Single replacements in a nanobody against a Brevibacillus helix-turn-helix domain

The target is a helix-turn-helix conjugative transposon-like domain-containing protein from Brevibacillus, possibly one domain of it.

Target sequence: MSLLTLVKRAQNNDESAMVEIIERFEPKIRKSLRFTDISVREDIHQEIVFRMIKAVKSYRLANESNRLIDREPL

Starting nanobody: QVQLQESGGGLVQPGGSLRLSCAASGSLSDDAVPGWYRQPPGKQREWVATILGGGGTLYADSVKGRFAISRDNAKNTVYLQMNDLKPEDTAVYYCNARTDSGNSWGQGTQVTVSS

The two are predicted to dock like this:
């Protein structure tokens, strides 16, 4: 399933789509955190997850019957 | 600004169950990301579980299938049902919520799993 399709579903209150987006990015998030101080790593992880949820909900879709104005996909 | 208070910790035998509660001082918005973390003796705090505003749940691999996070929005409370507890689950468990106003932590509740 495409990321854009998941984002559209998550914006329509499909929480399983939101969970799948987060799970899809989790390995990349953990990889990016490997050089952070271990004492704050989980706090930064939580911040990234929080920001990801905000970004998914705020991603602007163009007219659904016409064309999409894409922001960069998550 | 949200204040969090954990309860429900205690001493339990391996294989036993406990339910932790986290009472929030006010409504948690749908954008809030509440969750549970734990700090085992002599180790760094580690993530356990997260629940999203619409009820979606995420778990650390070490607890999948044994722990269940839930929320009751009418009571502003987040729960962690812990089943099939093991000595490795011994830790101080912290409730957390990330909101627009920042990251809020409770003071922690001790869970001890001892044979």

Nothing here was measured: the structures are model-generated, and the effects on binding were predicted by scoring those modelled interfaces.

The first variant was L52F, a replacement in CDR2 of the nanobody (residues are numbered sequentially along each chain). Computed binding went up by a large margin. In the starting design, L52 sat against the target's E15, M18 and I22. F52 kept I22 but traded the other two for V19 and V49, so its surroundings became entirely aliphatic. The binder's D31 and V33 also picked up contacts, with I53 and K57 and with V49 respectively. A likely reason is that the larger, nonpolar phenylalanine ring buries more greasy surface than leucine could. L52F was kept, and the result became the parent sequence for what followed.

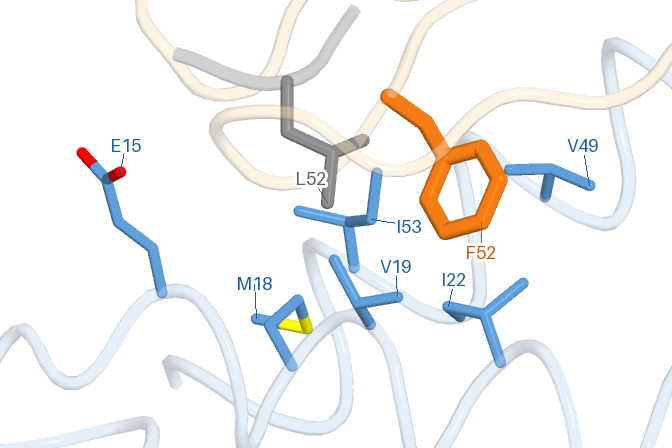
L52F, with the old side chain in gray, the new one in orange and target residues E15, M18, V19, I22, V49 and I53 in blue. These views use one predicted model apiece and draw its polar contacts as dashes; the text counts only contacts that most of the models share.

Next came L58T, near the end of CDR2. This one was less likely to bind, by the model, so the parent sequence stayed as it was. With F52 in place, L58 lay against the target's E26. T58 lost that contact and came only marginally close to I22. Threonine is shorter than leucine and carries a hydroxyl, so it probably offers too little nonpolar surface to replace what was lost.

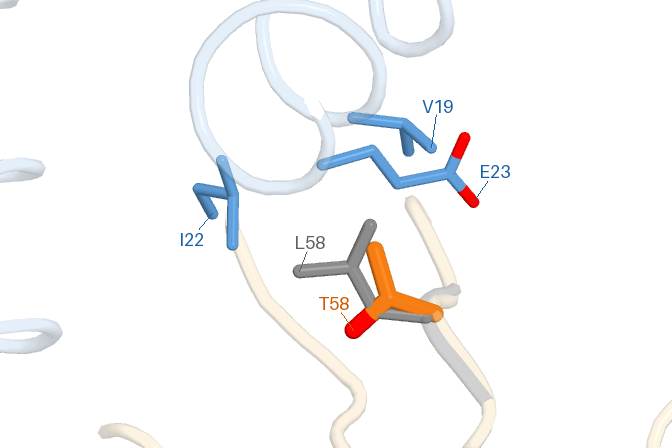
L58T, with the old binder laid onto the new pose and target residues V19, I22 and E23 drawn.

The third variant returned to position 52 with F52I, which swapped the aromatic ring for a branched aliphatic chain. Computed binding dropped sharply, and F52 was retained. I52 still touched I22, but it gave up V19 and V49 for M18 and I53. The binder's Y37 and Q44 gained contacts with E42, Q46 and I38, while D31 lost its packing against I53, K54 and K57. Isoleucine is just as nonpolar as phenylalanine, so the inference is that this site needs the ring's size and shape as well as its greasiness.

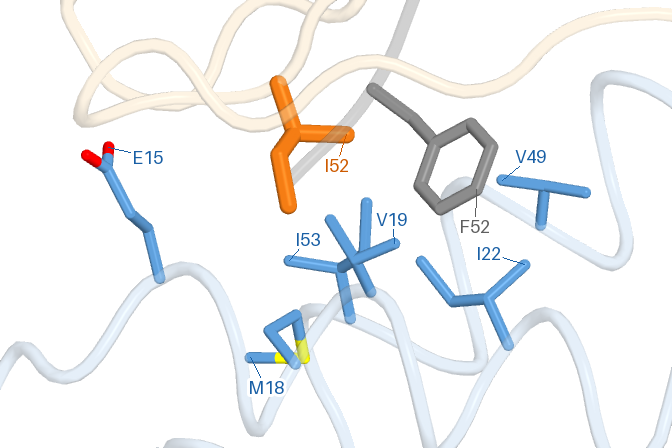
F52I, drawn with target residues E15, M18, V19, I22, V49 and I53.

L58F then put a phenylalanine at the other CDR2 position. By the model, the variant was more likely to bind than its parent, a plain gain. L58 had been touching only E26; F58 kept that contact and added I22 and H45. The simplest reading is reach: the larger side chain can cover the nonpolar I22 and the ring of H45 together. This replacement was carried forward, so the parent sequence now held phenylalanine at both 52 and 58.

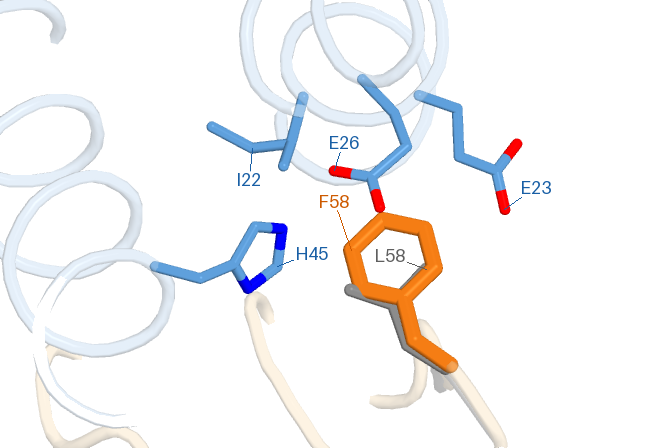
L58F, with target residues I22, E23, E26 and H45 drawn.

T99F moved to CDR3, and the computed binding went down, by a lot. The replacement was dropped. T99 had only a marginal contact with the target's F50, and F99 did little better, grazing F50 and R51. Meanwhile the whole binder shifted. Y37, Q44 and W47 gained contacts with Q46, S39 and E42, but D31 lost its packing on I53 and K54. It seems that a bulky ring at 99 finds no real pocket and disturbs the placement of its neighbors.

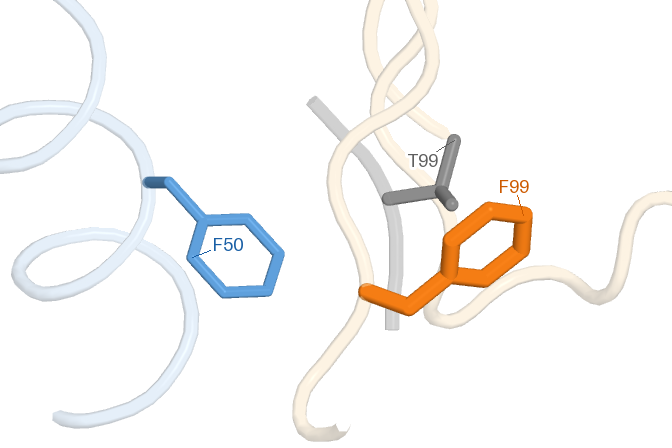
T99F, shown beside target residue F50.

G56A was among the smallest changes possible, adding one methyl group to a CDR2 glycine. Even so, the variant was far less likely to bind, by the model, and G56 stayed. The glycine had lain close to V19 with very little contact, and A56 did pack against that valine. Elsewhere, D31 lost its packing on K54 and K57, and D30 moved away from the like-charged E15, which ought to help if anything. The new contact evidently didn't pay for itself; perhaps there is little room for even a methyl here.

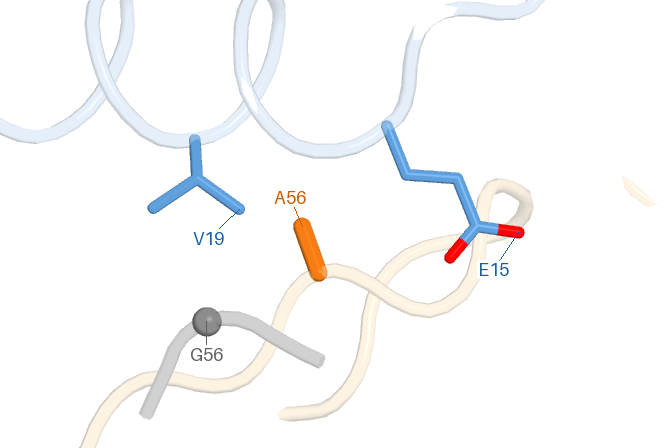
G56A, with target residues E15 and V19 drawn.

With V33L, a CDR1 valine became a slightly longer leucine. Computed binding fell heavily, leaving the parent sequence unchanged. V33 packed on Q46, V49 and F50, and its backbone hydrogen-bonded to Q46. L33 held on to V49 and F50 and gained I53, but the backbone hydrogen bond was gone, along with D31's packing on I53 and K54. Q44, W47 and T50 of the binder made new contacts with S39 and Q46, evidently without making up the difference. Since both side chains are nonpolar, the extra size is the likelier problem.

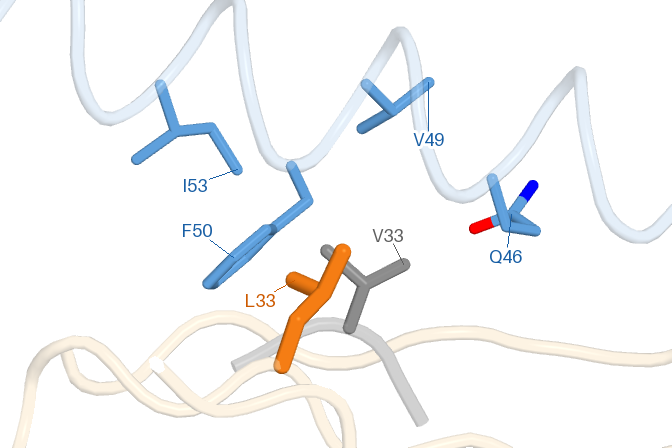
V33L, drawn with target residues Q46, V49, F50 and I53.

F58Y came next, differing from the parent sequence by a single hydroxyl on the CDR2 ring. The model rated it far less likely to bind, and F58 was kept. The phenylalanine had packed on I22, E26 and H45. For the tyrosine variant, no dependable placement on the target came out, so there are no new contacts to compare. As the hydroxyl is the only chemical difference, the inference is that this added polar group is poorly tolerated where the ring sits.

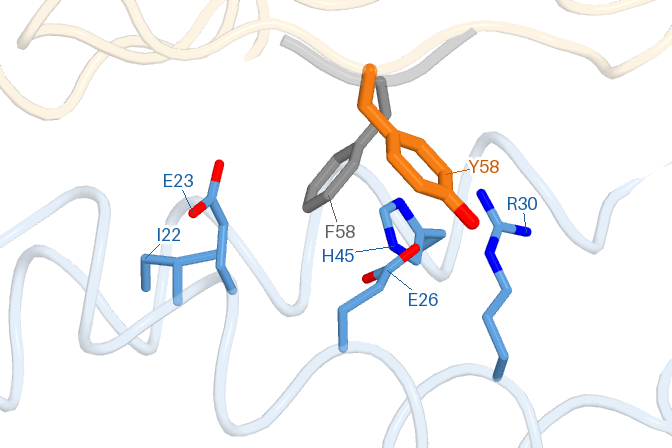
F58Y, with the variant laid onto the earlier design's pose and target residues I22, E23, E26, R30 and H45 drawn.

In G35L, a CDR1 glycine gained a full leucine side chain. Computed binding went down steeply, and the replacement was not adopted. G35 had made only slight contact with the target's Q46, and the leucine variant gave no pose that could be trusted. Going from no side chain to a bulky nonpolar one beside a polar glutamine probably causes crowding, though without a reliable pose that stays a guess.

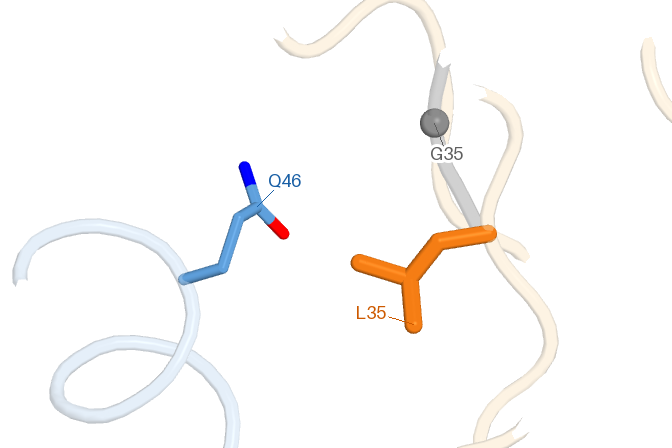
G35L, with target residue Q46 drawn.

G56W placed the largest natural side chain at the CDR2 glycine where alanine had been tried. The variant was much less likely to bind, by the model, and glycine remained in the parent sequence. G56 sits near V19 and hardly touches it. With tryptophan there, the model could not dock the binder with any certainty. Size is again the plain suspect: if one methyl was costly, a double ring should be harder still to fit.

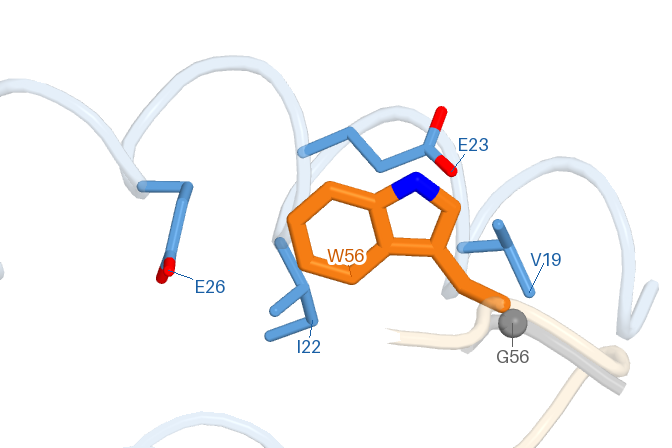
G56W, with the variant laid onto the earlier design's pose and target residues V19, I22, E23 and E26 drawn.

R98Y replaced a positively charged CDR3 residue with a neutral aromatic one. There was a large fall in computed binding, so R98 stayed. The arginine packed on Q46, E47 and F50 and formed a salt bridge with E47. Y98 packed on the same three residues and its side chain hydrogen-bonded to the backbone of D43, but it could not form the salt bridge. F52 also exchanged V49 for M18, and D31 lost I53. With so much of the packing preserved, the missing positive charge is the most economical explanation.

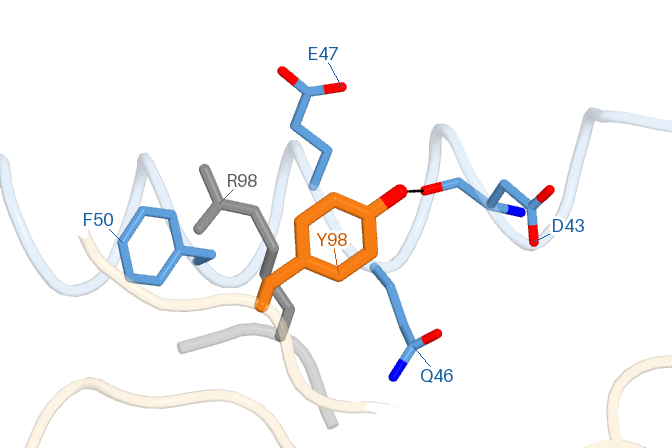
R98Y, drawn with target residues D43, Q46, E47 and F50.

G53R gave another CDR2 glycine a long, positively charged side chain. The outcome was a steep drop in computed binding, and the glycine was kept. G53 lay near the target's E15 and I53, with minimal contact to either. An arginine could in principle attract E15, but the model found no convincing pose for the variant. Presumably the bulk at this close approach cost more than any charge attraction could return.

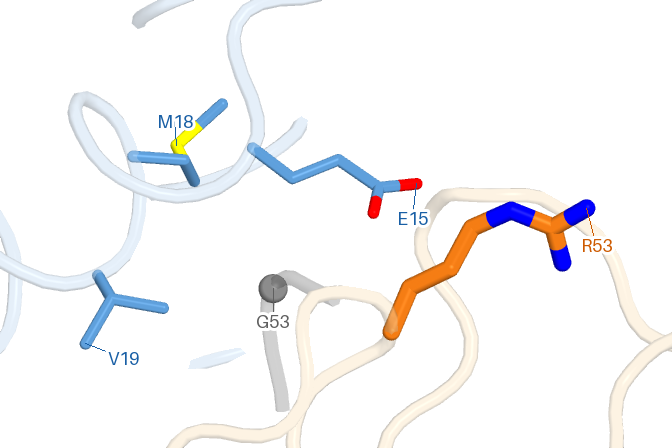
G53R, with the variant laid onto the earlier design's pose and target residues E15, M18 and V19 drawn.

F58W tested a larger aromatic at the second CDR2 phenylalanine. By the model, this variant was far less likely to bind, so the parent sequence did not change. F58 touched I22, E26 and H45, whereas the tryptophan version produced no pose worth relying on. Tryptophan is aromatic and largely nonpolar too, so aromatic character alone is not enough at 58. Its greater bulk may simply be too much for the space.

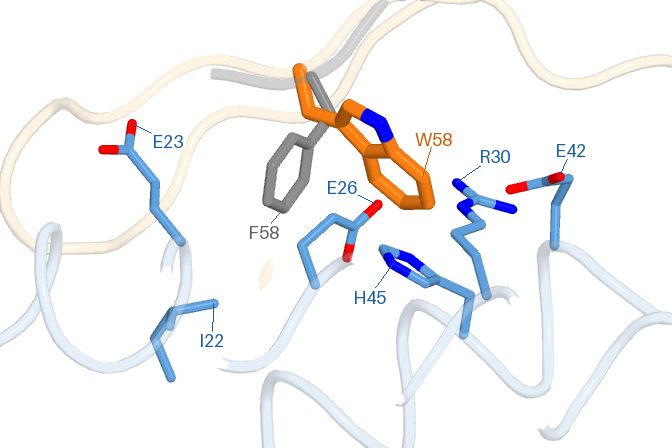
F58W, with the variant laid onto the earlier design's pose and target residues I22, E23, E26, R30, E42 and H45 drawn.

F58V went the other way, to a small aliphatic side chain. Computed binding again went down a long way, and F58 was retained. The contacts of the phenylalanine with I22, E26 and H45 have no counterpart to compare, because the valine variant had no reliably predicted pose. Valine is nonpolar but much shorter, so it probably can't cover the same surface.

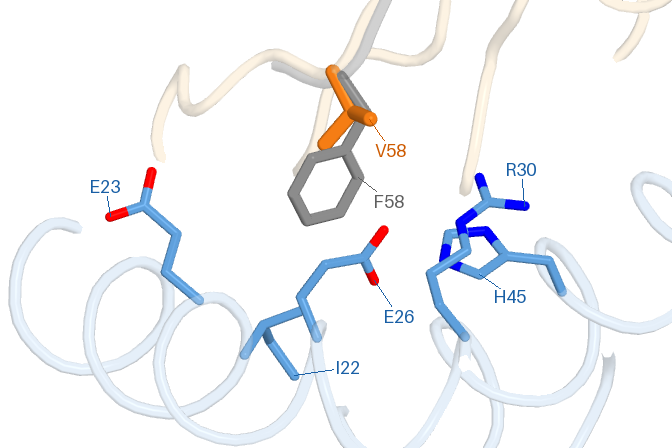
F58V, with the variant laid onto the earlier design's pose and target residues I22, E23, E26, R30 and H45 drawn.

N103T exchanged one polar CDR3 side chain for another. This variant was more likely to bind, by the model, and it became the new parent sequence. The contacts do not explain why. N103 had only grazed Q46, T103 only grazed E47, and the one other listed change was a loss: the binder's R45 no longer formed a salt bridge with the target's D43. The gain is best taken as a prediction without a visible cause.

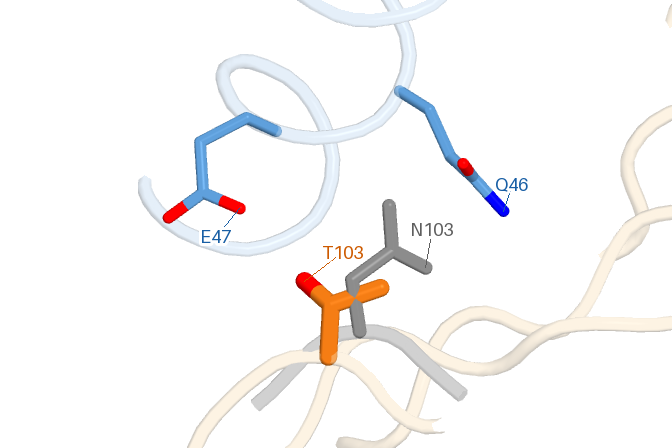
N103T, with target residues Q46 and E47 drawn.

D100S, also in CDR3, removed a negative charge. Computed binding went down drastically, and the aspartate stayed. D100 had formed a salt bridge with the target's K54. Serine is polar but uncharged, so it cannot form one, and the model no longer gave a confident placement for the binder. Loss of that charge pairing is the natural inference.

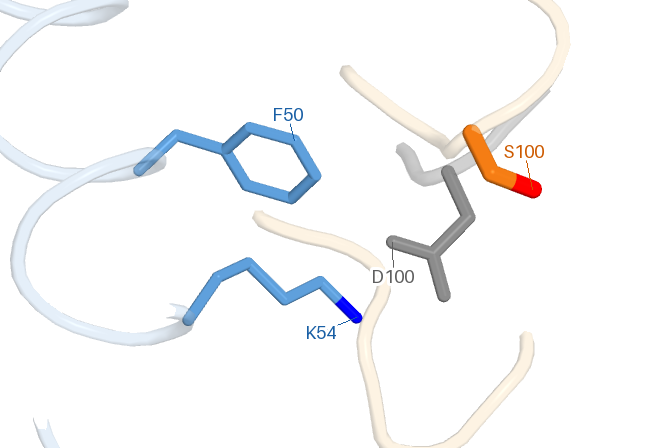
D100S, with target residues F50 and K54 drawn.

G56A was then tried a second time, now in the parent sequence carrying T103. Once more the variant was far less likely to bind, by the model, and the glycine stayed. G56 was still just brushing V19. This time the alanine variant did not even yield a pose to trust, so its contacts can't be read. The result fits the earlier suspicion that a side chain of any size is unwelcome here.

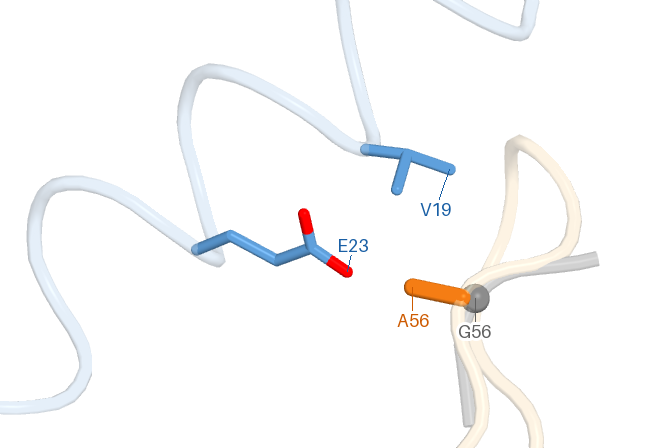
G56A in the later parent sequence, with the variant laid onto the earlier design's pose and target residues V19 and E23 drawn.

V33L also came round again in the newer parent. Computed binding took another large fall, and V33 was kept. The valine packed on V49 and F50 while its backbone hydrogen-bonded to Q46; the leucine packed on F50 alone, without the hydrogen bond. F52 gained M18 and I53, and Q44 gained S39, but D31 lost its packing on I53, K54 and K57. The longer side chain appears to disturb a close fit in CDR1.

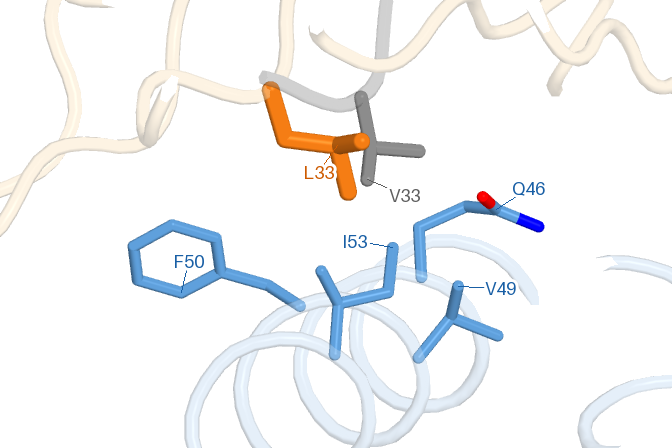
V33L in the later parent sequence, drawn with target residues Q46, V49, F50 and I53.

T99F was likewise repeated, and it was again much less likely to bind, by the model, so T99 remained. Both the threonine and the phenylalanine made only glancing contact with F50. Q44 and W47 gained contacts with S39 and E42, while D31 lost its packing on I53, K54 and K57. As before, the added ring seems to bring bulk without a partner on the target.

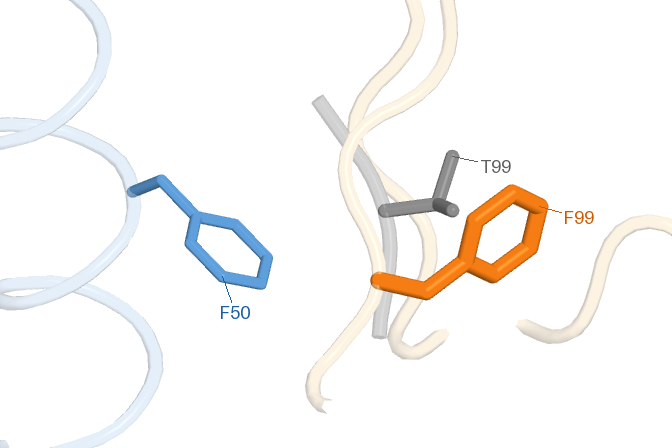
T99F in the later parent sequence, shown beside target residue F50.

The best design overall was therefore the starting nanobody with L52F, L58F and N103T, and its computed binding was far above that of the start.

Final sequence: QVQLQESGGGLVQPGGSLRLSCAASGSLSDDAVPGWYRQPPGKQREWVATIFGGGGTFYADSVKGRFAISRDNAKNTVYLQMNDLKPEDTAVYYCNARTDSGTSWGQGTQVTVSS

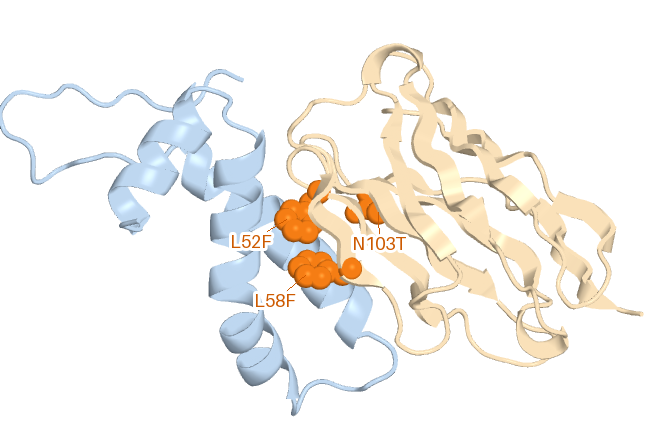
The whole final complex, with the target in pale blue, the binder in pale orange and the side chains that differ from the start as orange spheres.

What does this target want from a binder? The predictions favor nonpolar CDR2 side chains of the right size against its helices. Position 52 calls for phenylalanine, which packs on V19, I22 and V49; leucine and isoleucine both did worse. Position 58 also favors phenylalanine, which spans I22, E26 and H45. Leucine was second best there, while tyrosine, tryptophan and valine each fell far behind phenylalanine, and threonine fell behind leucine.

Charge matters where the target offers charged partners. R98 should stay positive to face D43 and E47, and D100 should stay negative to pair with K54. D31 forms salt bridges with K54 and K57. It was never replaced, but its packing on K54 weakened in several poorly rated variants, so it looks worth protecting. Y37, W47 and N96 also touch the target through D43, E42 and Q46, and they too remain untested.

Close quarters call for restraint. V33 is favored over leucine, and glycine is favored at 35, 53 and 56, where every larger side chain tried was costly. T99 should not become phenylalanine. Threonine at 103 is favored over asparagine, though the contacts give no reason to extend that into a rule.